# An antibody against the MgtE intracellular domain

How does one binder satisfy both charged side chains, which resist leaving water, and exposed hydrophobic ones, which favor burial? That is the problem posed by this largely helical site, where lysines and carboxylates lie near prolines and aromatic rings. The target is an MgtE magnesium transporter intracellular domain-containing protein from a Bacilli bacterium, and the binder is an antibody Fv. However plausible they look, all structures and binding effects here are computed, not measured.

Target: MDIKKIIPFLDDESLNLLVDKALEGKISESELVYALPFLSQEHITKVYQAIVEKRITFKIEVLLPFMSEALVEDLYSKVINKETDIIDEAVILPFLKPDKIKSMFINYINKL

Starting antibody: VH: EVQLQESGAELMKPGASVKISCKATGYTDTDAYTEWIKQRPGHSLEWIGEIKISEGLTYYNEKVKGKVTFTADASSNTAYMQLSSLTSEDSAVYYCARDDGILEYWGQGTTLTVSS VL: DIELTQSPATLSVTPGDSVSLSCRASQSVKKSLHWYQQKSHESPRLLIKYINFKISGIPSRFSGSGSGTDFTLSINSVETEDFGVYFCQQTVIDPYTFGGGTKLDIK

Folding the sequences together gives this model.
């Protein structure tokens, strides 16, 4: 069975199972990437946490286009605080809102 | 780096068949599809279909049913597209590209001219 | 099939101008909307995938935005190398489809 061709037609229950198998390492990165546009934010959050916690080995970059603003901000915070090294901070910047970047910069510069 | 090399330009007569090749180098993902794209002069891009080279799995745009056949040689990482019963409507540039519908890597294009 | 409508068909500008190219889908394509540039006698080049994810090596003056059915490719301060045809593409469901293109011409 070619899972990539059936993913667009899966219901939520089936997508939950797909994500569970991805978290068990039983879904290839290519298959997960193909599924990302159909996943809920709850699914994306679970995969994000698993990658950051190194429970699975997918590249975090594949998730970036699908991550909520909150998850992108969380990733950036972890990287600049050196809590993780899974991605260069420069790769994250295009996904942050300009006013959030400004807010973060102002907080930084005012504490000097 | 992934590179896609297509076979050379073809000049064909109506009613003939032609087979275009696309050899990939620098690529190891066996689970990804190779895409075929048609572009007629002055027209947009048209998705013809795709093949997973490792398994020979094929999917075709319904618009090309009966016109196009995909095959592959997994040992050489080469995809093939055969067009049959050629007409002037088949005159176009044909691209192969990868992967999985998102076309990050493109062949150089194969110009097919069908003249009566 | 999902129809993608690009506008305008042609956009004539002077280098240094900023432009926005529109792509509208007949139904939601979720985040599976991608942008390509094609210069004369060349293969298309992927610029942006998934609405706003810029491909490595693409100049910072390019950006993408939108959601669902309405999408925009923006070019800040057009350079002479940017002239060509721009296509949007959806990959949410096969058959994958392209817009008709927007030609960016020098005025």
């Amino acid at each position: 069975m070619d899972i990539k061709k059936i993913i667009p037609f899966l219901d939520d229950e089936s997508l939950n199972l797909l994500v569970d198998k991805a978290l068990e390492g039983k879904i290839s990165e290519s298959e997960l990437v193909y599924a990302l546009p159909f996943l809920s934010q709850e699914h994306i959050t679970k995969v994000y946490q698993a990658i950051v916690e190194k429970r699975i080995t997918f590249k975090i970059e594949v998730l970036l286009p699908f991550m909520s603003e909150a998850l992108v901000e969380d990733l950036y915070s972890k990287v600049i605080n050196k809590e993780t090294d899974i991605i260069d901070e420069a790769v994250i910047l295009p996904f942050l809102k300009p006013d959030k970047i400004k807010s973060m910069f102002i907080n930084y510069i005012n504490k000097l | 780096e992934v590179q896609l090399q297509e076979s050379g330009a073809e000049l064909m007569k109506p009613g003939a068949s032609v087979k275009i090749s696309c050899k990939a180098t620098g690529y190891t993902d066996t689970d990804a599809y190779t895409e075929w794209i048609k572009q007629r002069p002055g027209h947009s891009l048209e998705w013809i279909g795709e093949i997973k080279i490792s398994e020979g799995l094929t999917y075709y745009n319904e618009k090309v049913k009966g016109k196009v056949t995909f095959t592959a040689d997994a040992s050489s990482n080469t995809a093939y597209m055969q067009l049959s019963s050629l007409t002037s409507e088949d005159s176009a540039v044909y691209y192969c590209a990868r992967d999985d519908g998102i076309l990050e890597y493109w062949g150089q294009g194969t110009t097919l001219t069908v003249s009566s | 099939d999902i129809e993608l409508t690009q506008s305008p068909a042609t956009l004539s500008v002077t280098p240094g101008d900023s432009v926005s190219l529109s792509c509208r889908a007949s139904q939601s394509v979720k985040k599976s909307l991608h942008w390509y540039q094609q210069k004369s006698h060349e293969s298309p080049r992927l610029l942006i995938k998934y609405i706003n994810f810029k491909i490595s090596g693409i100049p910072s003056r390019f950006s993408g935005s939108g959601s669902g059915t309405d999408f925009t490719l923006s070019i800040n301060s057009v350079e002479t190398e940017d002239f060509g045809v721009y296509f949007c593409q959806q990959t949410v469901i096969d058959p994958y489809t392209f817009g008709g293109g927007t030609k960016l011409d020098i005025k």

Numbering is sequential along each chain. Antibody residues are marked heavy or light, and unmarked residues belong to the target. Each mutant is compared with the parent, the best design so far.

## The N-terminal charges and the hydrophobic patch

We begin with heavy Glu50 to Tyr and heavy Tyr59 to His. The glutamate forms a salt bridge with Lys5, and the tyrosine rests against that lysine. Taken together, the mutations appear to disfavor predicted binding, so the parent stays. The pose shifts: heavy Tyr50 meets Asp2 and Lys4, while heavy His59 remains beside Lys5. Losing a charge partner for Lys5 may contribute.

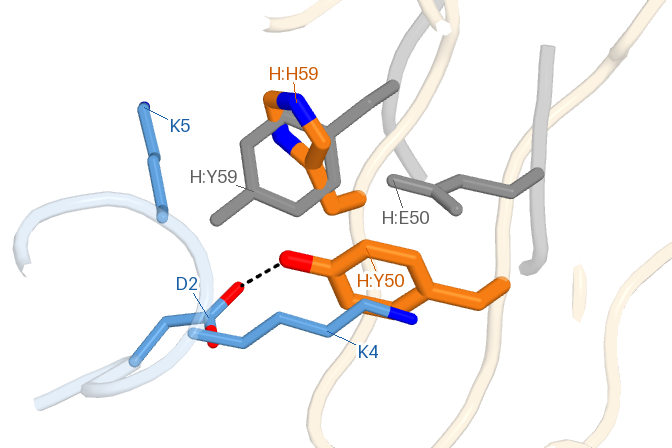
Heavy Glu50 to Tyr and heavy Tyr59 to His near Asp2, Lys4 and Lys5, with old side chains gray, new ones orange and target residues blue. These views use one predicted model apiece and draw its polar contacts as dashes; only those that persist from model to model count as bonds in the text.

Next come light Ser32 to Ala and light Phe53 to Leu. The serine grazes Pro37, and the phenylalanine lies against Pro65 and Phe95. With both in place, the target is predicted to be engaged far better, and this mutant becomes the parent. Light Ala32 settles onto Pro37, and light Leu53 keeps the ring's partners. A methyl probably suits proline better than a hydroxyl does, though either mutation could supply the gain.

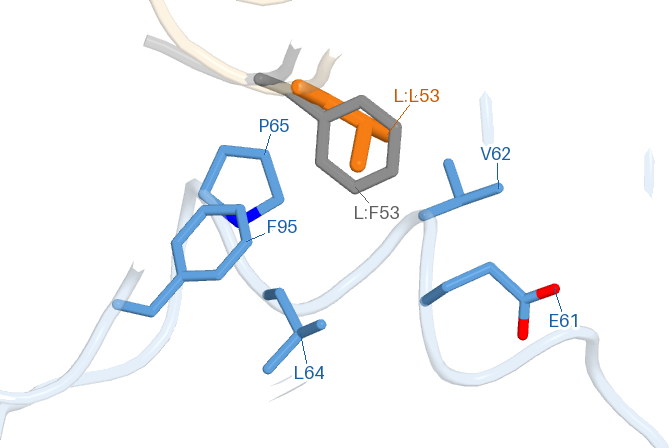
Light Phe53 to Leu beside Val62, Pro65 and Phe95.

## Heavy CDR3 and its surroundings

Heavy Asp99 to Trp and heavy Ile102 to Tyr replace residues without lasting target contacts. There is reason to expect much weaker binding, and both are dropped. Heavy Trp99 reaches Tyr34 and heavy Tyr102 reaches Glu61, but the pose moves, perhaps to accommodate the bulk.

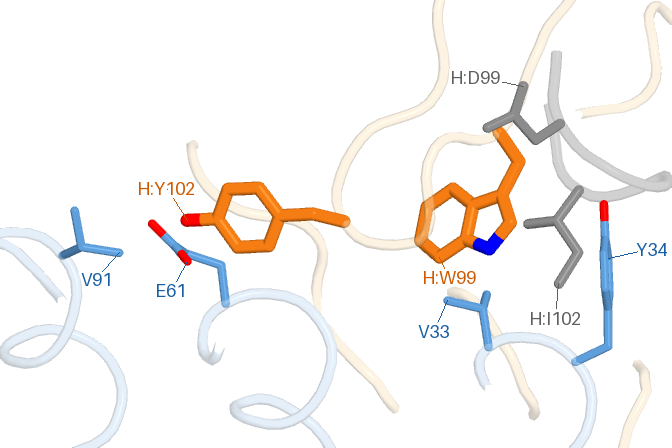
Heavy Asp99 to Trp and heavy Ile102 to Tyr near Tyr34 and Glu61, with the parent overlaid on the mutant's pose.

Heavy Asp99 to Trp now accompanies light Asn52 to Ser, where the asparagine touches Phe95. Should the binder carry these, its affinity is predicted to fall steeply, so the parent stays. Heavy Trp99 only brushes Lys4, and light Ser52 skims Pro65 and Phe95. Suspicion falls on the recurring tryptophan, which removes a negative charge near Lys4.

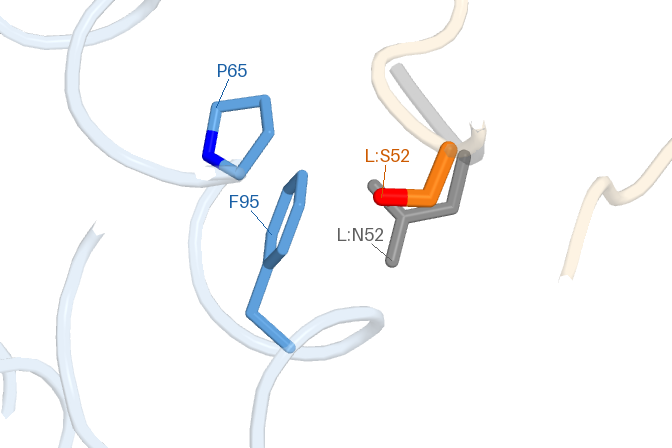
Light Asn52 to Ser beside Pro65 and Phe95.

Heavy Glu50 to Asp and heavy Asp100 to Glu preserve charge but alter reach. The former residue pairs with Lys5, while the latter pairs with Lys4 and touches Tyr34. With these mutations, the modelled hold loosens greatly, and neither is kept. Heavy Asp50 bridges both lysines, but heavy Glu100 retains only Tyr34, and light Tyr96 loses its hydrogen bond to that ring. Carboxylate placement seems to matter as well as charge.

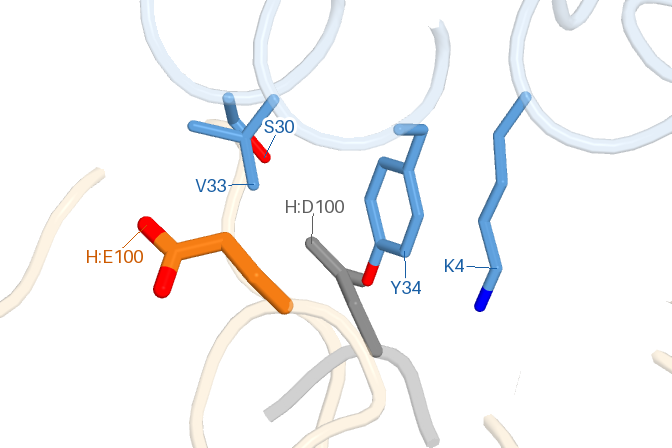
Heavy Asp100 to Glu among Lys4, Ser30 and Tyr34.

Consider heavy Tyr59 to Glu with heavy Asp100 to Trp, replacing neighbors of Lys5 and of Lys4 and Tyr34, respectively. On this pair, the prediction is that binding suffers badly, and the parent stays. No reliable arrangement of the complex emerges, so contacts cannot explain the loss.

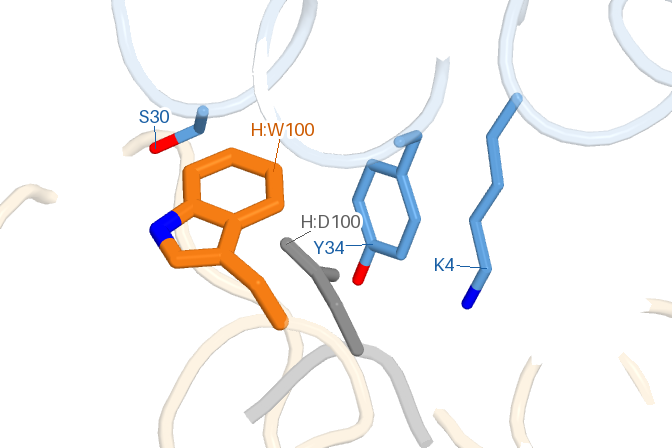
Heavy Asp100 to Trp near Lys4, Ser30 and Tyr34.

## Around Phe38 and Phe95

Light Asn52 to Ser returns with light Val92 to Ile, at residues touching Phe95 and Phe38, respectively. Together they appear binding-neutral in the model and are not adopted. Light Ile92 keeps Phe38, while light Ser52 makes only glancing contacts. This tolerance further implicates heavy Trp99 in the earlier pairing.

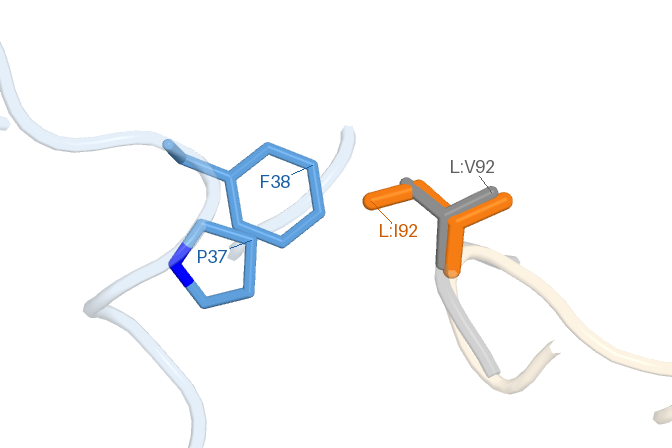
Light Val92 to Ile beside Pro37 and Phe38.

Heavy Asp29 to Pro alters a faint contact with Ser30, and light Leu53 to Val shortens a neighbor of Pro65 and Phe95. With these in place, the target is predicted to be engaged less well than by the parent, which stays. Heavy Pro29 makes no lasting contact, while light Val53 keeps both partners. Shorter reach or a constrained heavy loop could be responsible.

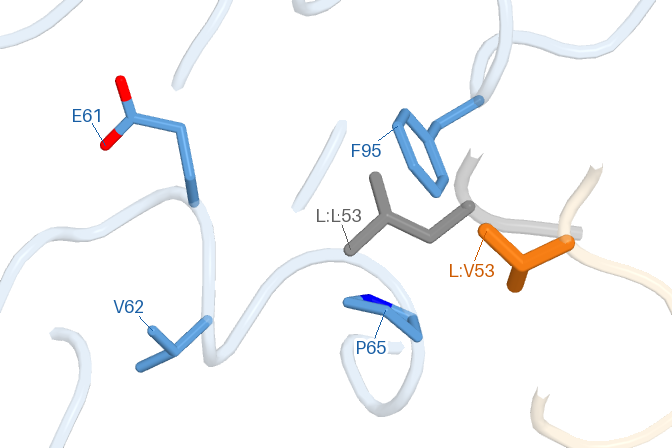
Light Leu53 to Val near Val62, Pro65 and Phe95.

Now take light Lys31 to Val with light Val92 to Ile. The lysine hydrogen-bonds to the Pro65 backbone and lies along Phe66, while the valine touches Phe38. We have reason to expect weaker binding, so both are set aside. The pose shifts, bringing light Val31 to Pro37 and Phe38, and light Ile92 to Pro8 and Phe9. Since the isoleucine was tolerated before, the lost backbone bond is the likelier cause.

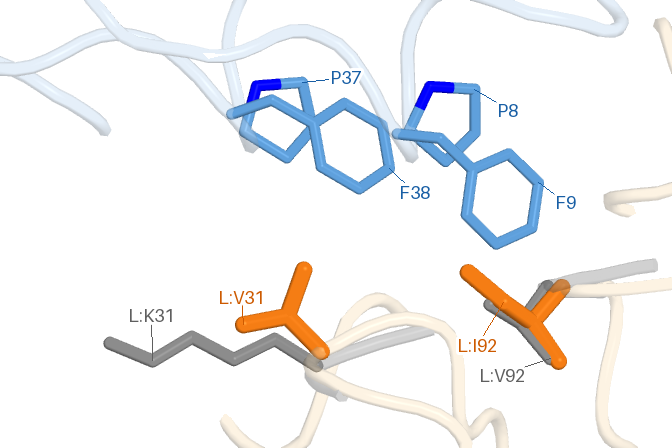
Light Lys31 to Val and light Val92 to Ile near Pro8, Phe9, Pro37 and Phe38, with the parent overlaid on the mutant's pose.

## The margins of the interface

Heavy Ile102 to Tyr is now paired with light Ile55 to Glu, neither isoleucine having a persistent target contact. Should the binder carry both, its affinity is expected to rise, and this mutant becomes the parent. Heavy Tyr102 brushes Val33, Lys59 and Val62, while light Glu55 has no steady partner. Elsewhere, heavy Glu35 gains a salt bridge with Lys4, but so it did in some weaker mutants. The contacts leave the gain largely unexplained.

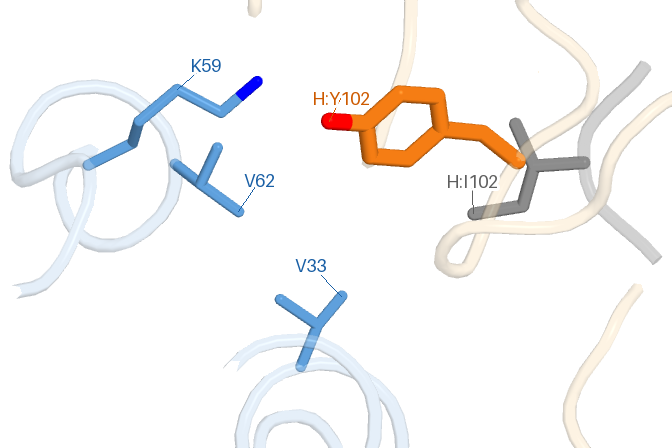
Heavy Ile102 to Tyr near Val33, Lys59 and Val62.

Light Leu53 to Met and light Val92 to Leu exchange hydrophobic shapes. The original leucine now touches Val62, Pro65 and Phe95, and the valine touches Phe38. With this pair, the computed hold loosens sharply, and the parent stays. Light Met53 loses Val62, although light Leu92 adds Pro37. Shape apparently matters beyond hydrophobicity.

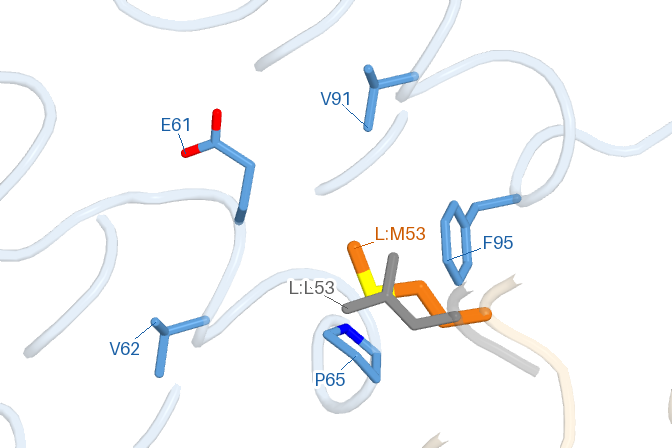
Light Leu53 to Met among Val62, Pro65 and Phe95.

Light Lys30 to Leu changes a neighbor of Pro37 and Phe38, and light Asp94 to Gly changes a salt-bridge partner of Lys5. As for predicted binding, it suffers, and neither is retained. Light Leu30 preserves both contacts, but light Gly94 leaves Lys5, making the missing salt bridge a plausible cause.

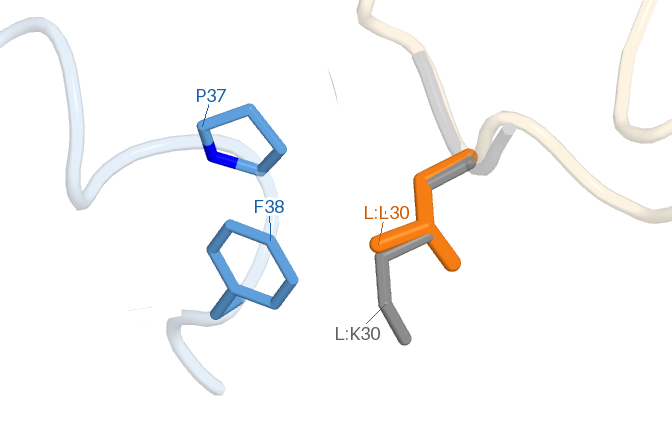
Light Lys30 to Leu beside Pro37 and Phe38.

## The surface around Pro65

Heavy Tyr102 to Ile reverts a residue skimming Val33, Lys59 and Val62. With it comes light Tyr50 to Asp, replacing a ring that covers Val33, Val62, Pro65 and Phe66. Together they appear to disfavor predicted binding strongly and are dropped. The model finds no dependable pose. Earlier parents managed with heavy Ile102, so a carboxylate facing this nonpolar surface is the likelier problem.

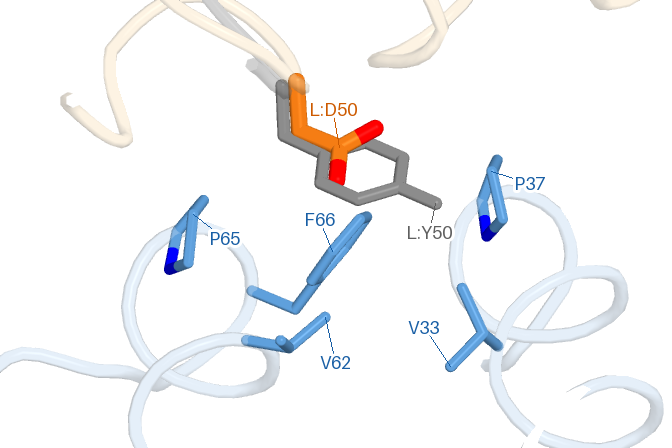
Light Tyr50 to Asp near Val33, Val62, Pro65 and Phe66, with the mutant overlaid on the parent's pose.

Heavy Tyr33 to Val replaces a residue that hydrogen-bonds to Asp2 and touches Lys4 and Tyr34. Light Leu53 to Phe accompanies it, facing Val62, Pro65 and Phe95. With both in place, predicted engagement is far worse, and the parent stays. Heavy Val33 cannot supply the hydrogen bond and scarcely reaches the other partners, while light Phe53 trades Val62 for Leu64. Either could be costly.

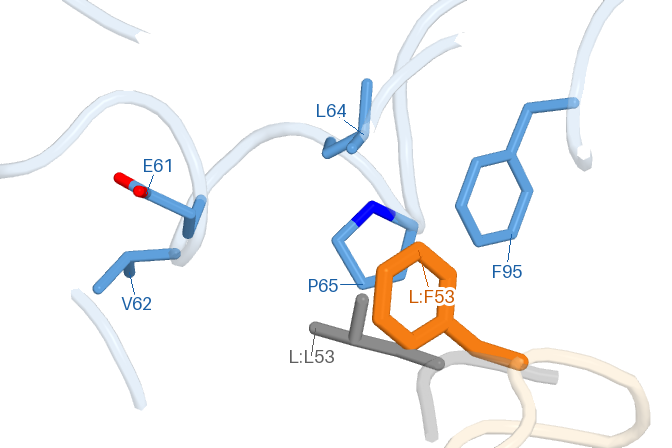
Light Leu53 to Phe among Val62, Leu64, Pro65 and Phe95.

Light Leu53 to Phe is also tested with light Lys31 to Gln, at the residue contacting the Pro65 backbone and Phe66. There is reason to expect much weaker binding, so neither is kept. Light Gln31 preserves both contacts, whereas light Phe53 again exchanges Val62 for Leu64. That points toward the ring, though the lost charge may also count.

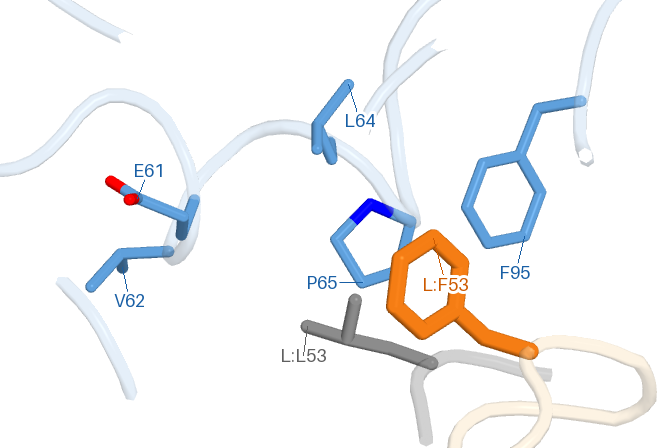
Light Leu53 to Phe beside Val62, Leu64, Pro65 and Phe95.

## The interface as a whole

The best design carries heavy Tyr102 and light Ala32, Leu53 and Glu55. It has a confidently modelled interface and is predicted to bind far better than the starting antibody.

Its sequence: VH: EVQLQESGAELMKPGASVKISCKATGYTDTDAYTEWIKQRPGHSLEWIGEIKISEGLTYYNEKVKGKVTFTADASSNTAYMQLSSLTSEDSAVYYCARDDGYLEYWGQGTTLTVSS VL: DIELTQSPATLSVTPGDSVSLSCRASQSVKKALHWYQQKSHESPRLLIKYINLKESGIPSRFSGSGSGTDFTLSINSVETEDFGVYFCQQTVIDPYTFGGGTKLDIK

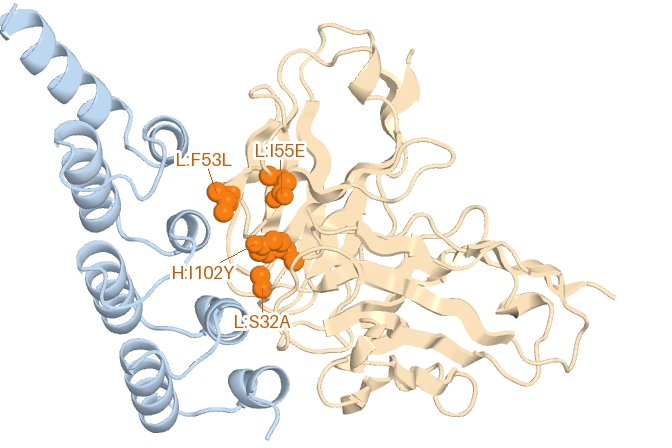
The final complex, with the target pale blue, the antibody pale orange and the changed side chains as orange spheres.

Because mutations came in pairs, preferences at single positions remain inferences. At the charged end, the predictions favor well-placed carboxylates: heavy Glu35, Glu50 and Asp99 for Lys4, and heavy Glu50 and light Asp94 for Lys5. Heavy Tyr33 and Tyr59 offer hydrogen bonds to Asp2, and heavy Asp100 offers one to Ser30.

On the hydrophobic patch, they favor fitted side chains: small light Ala32 against Pro37, light Val92 or Ile92 against Phe38, aromatic light Tyr50 across Val33 to Phe66, and light Leu53 between Val62, Pro65 and Phe95. Light Lys31 adds a hydrogen bond to the Pro65 backbone.

The predictions argue against tryptophan at heavy 99 or 100, a carboxylate at light 50, stripping the lysines of acidic partners, and assuming that a chemically similar residue will fit equally well.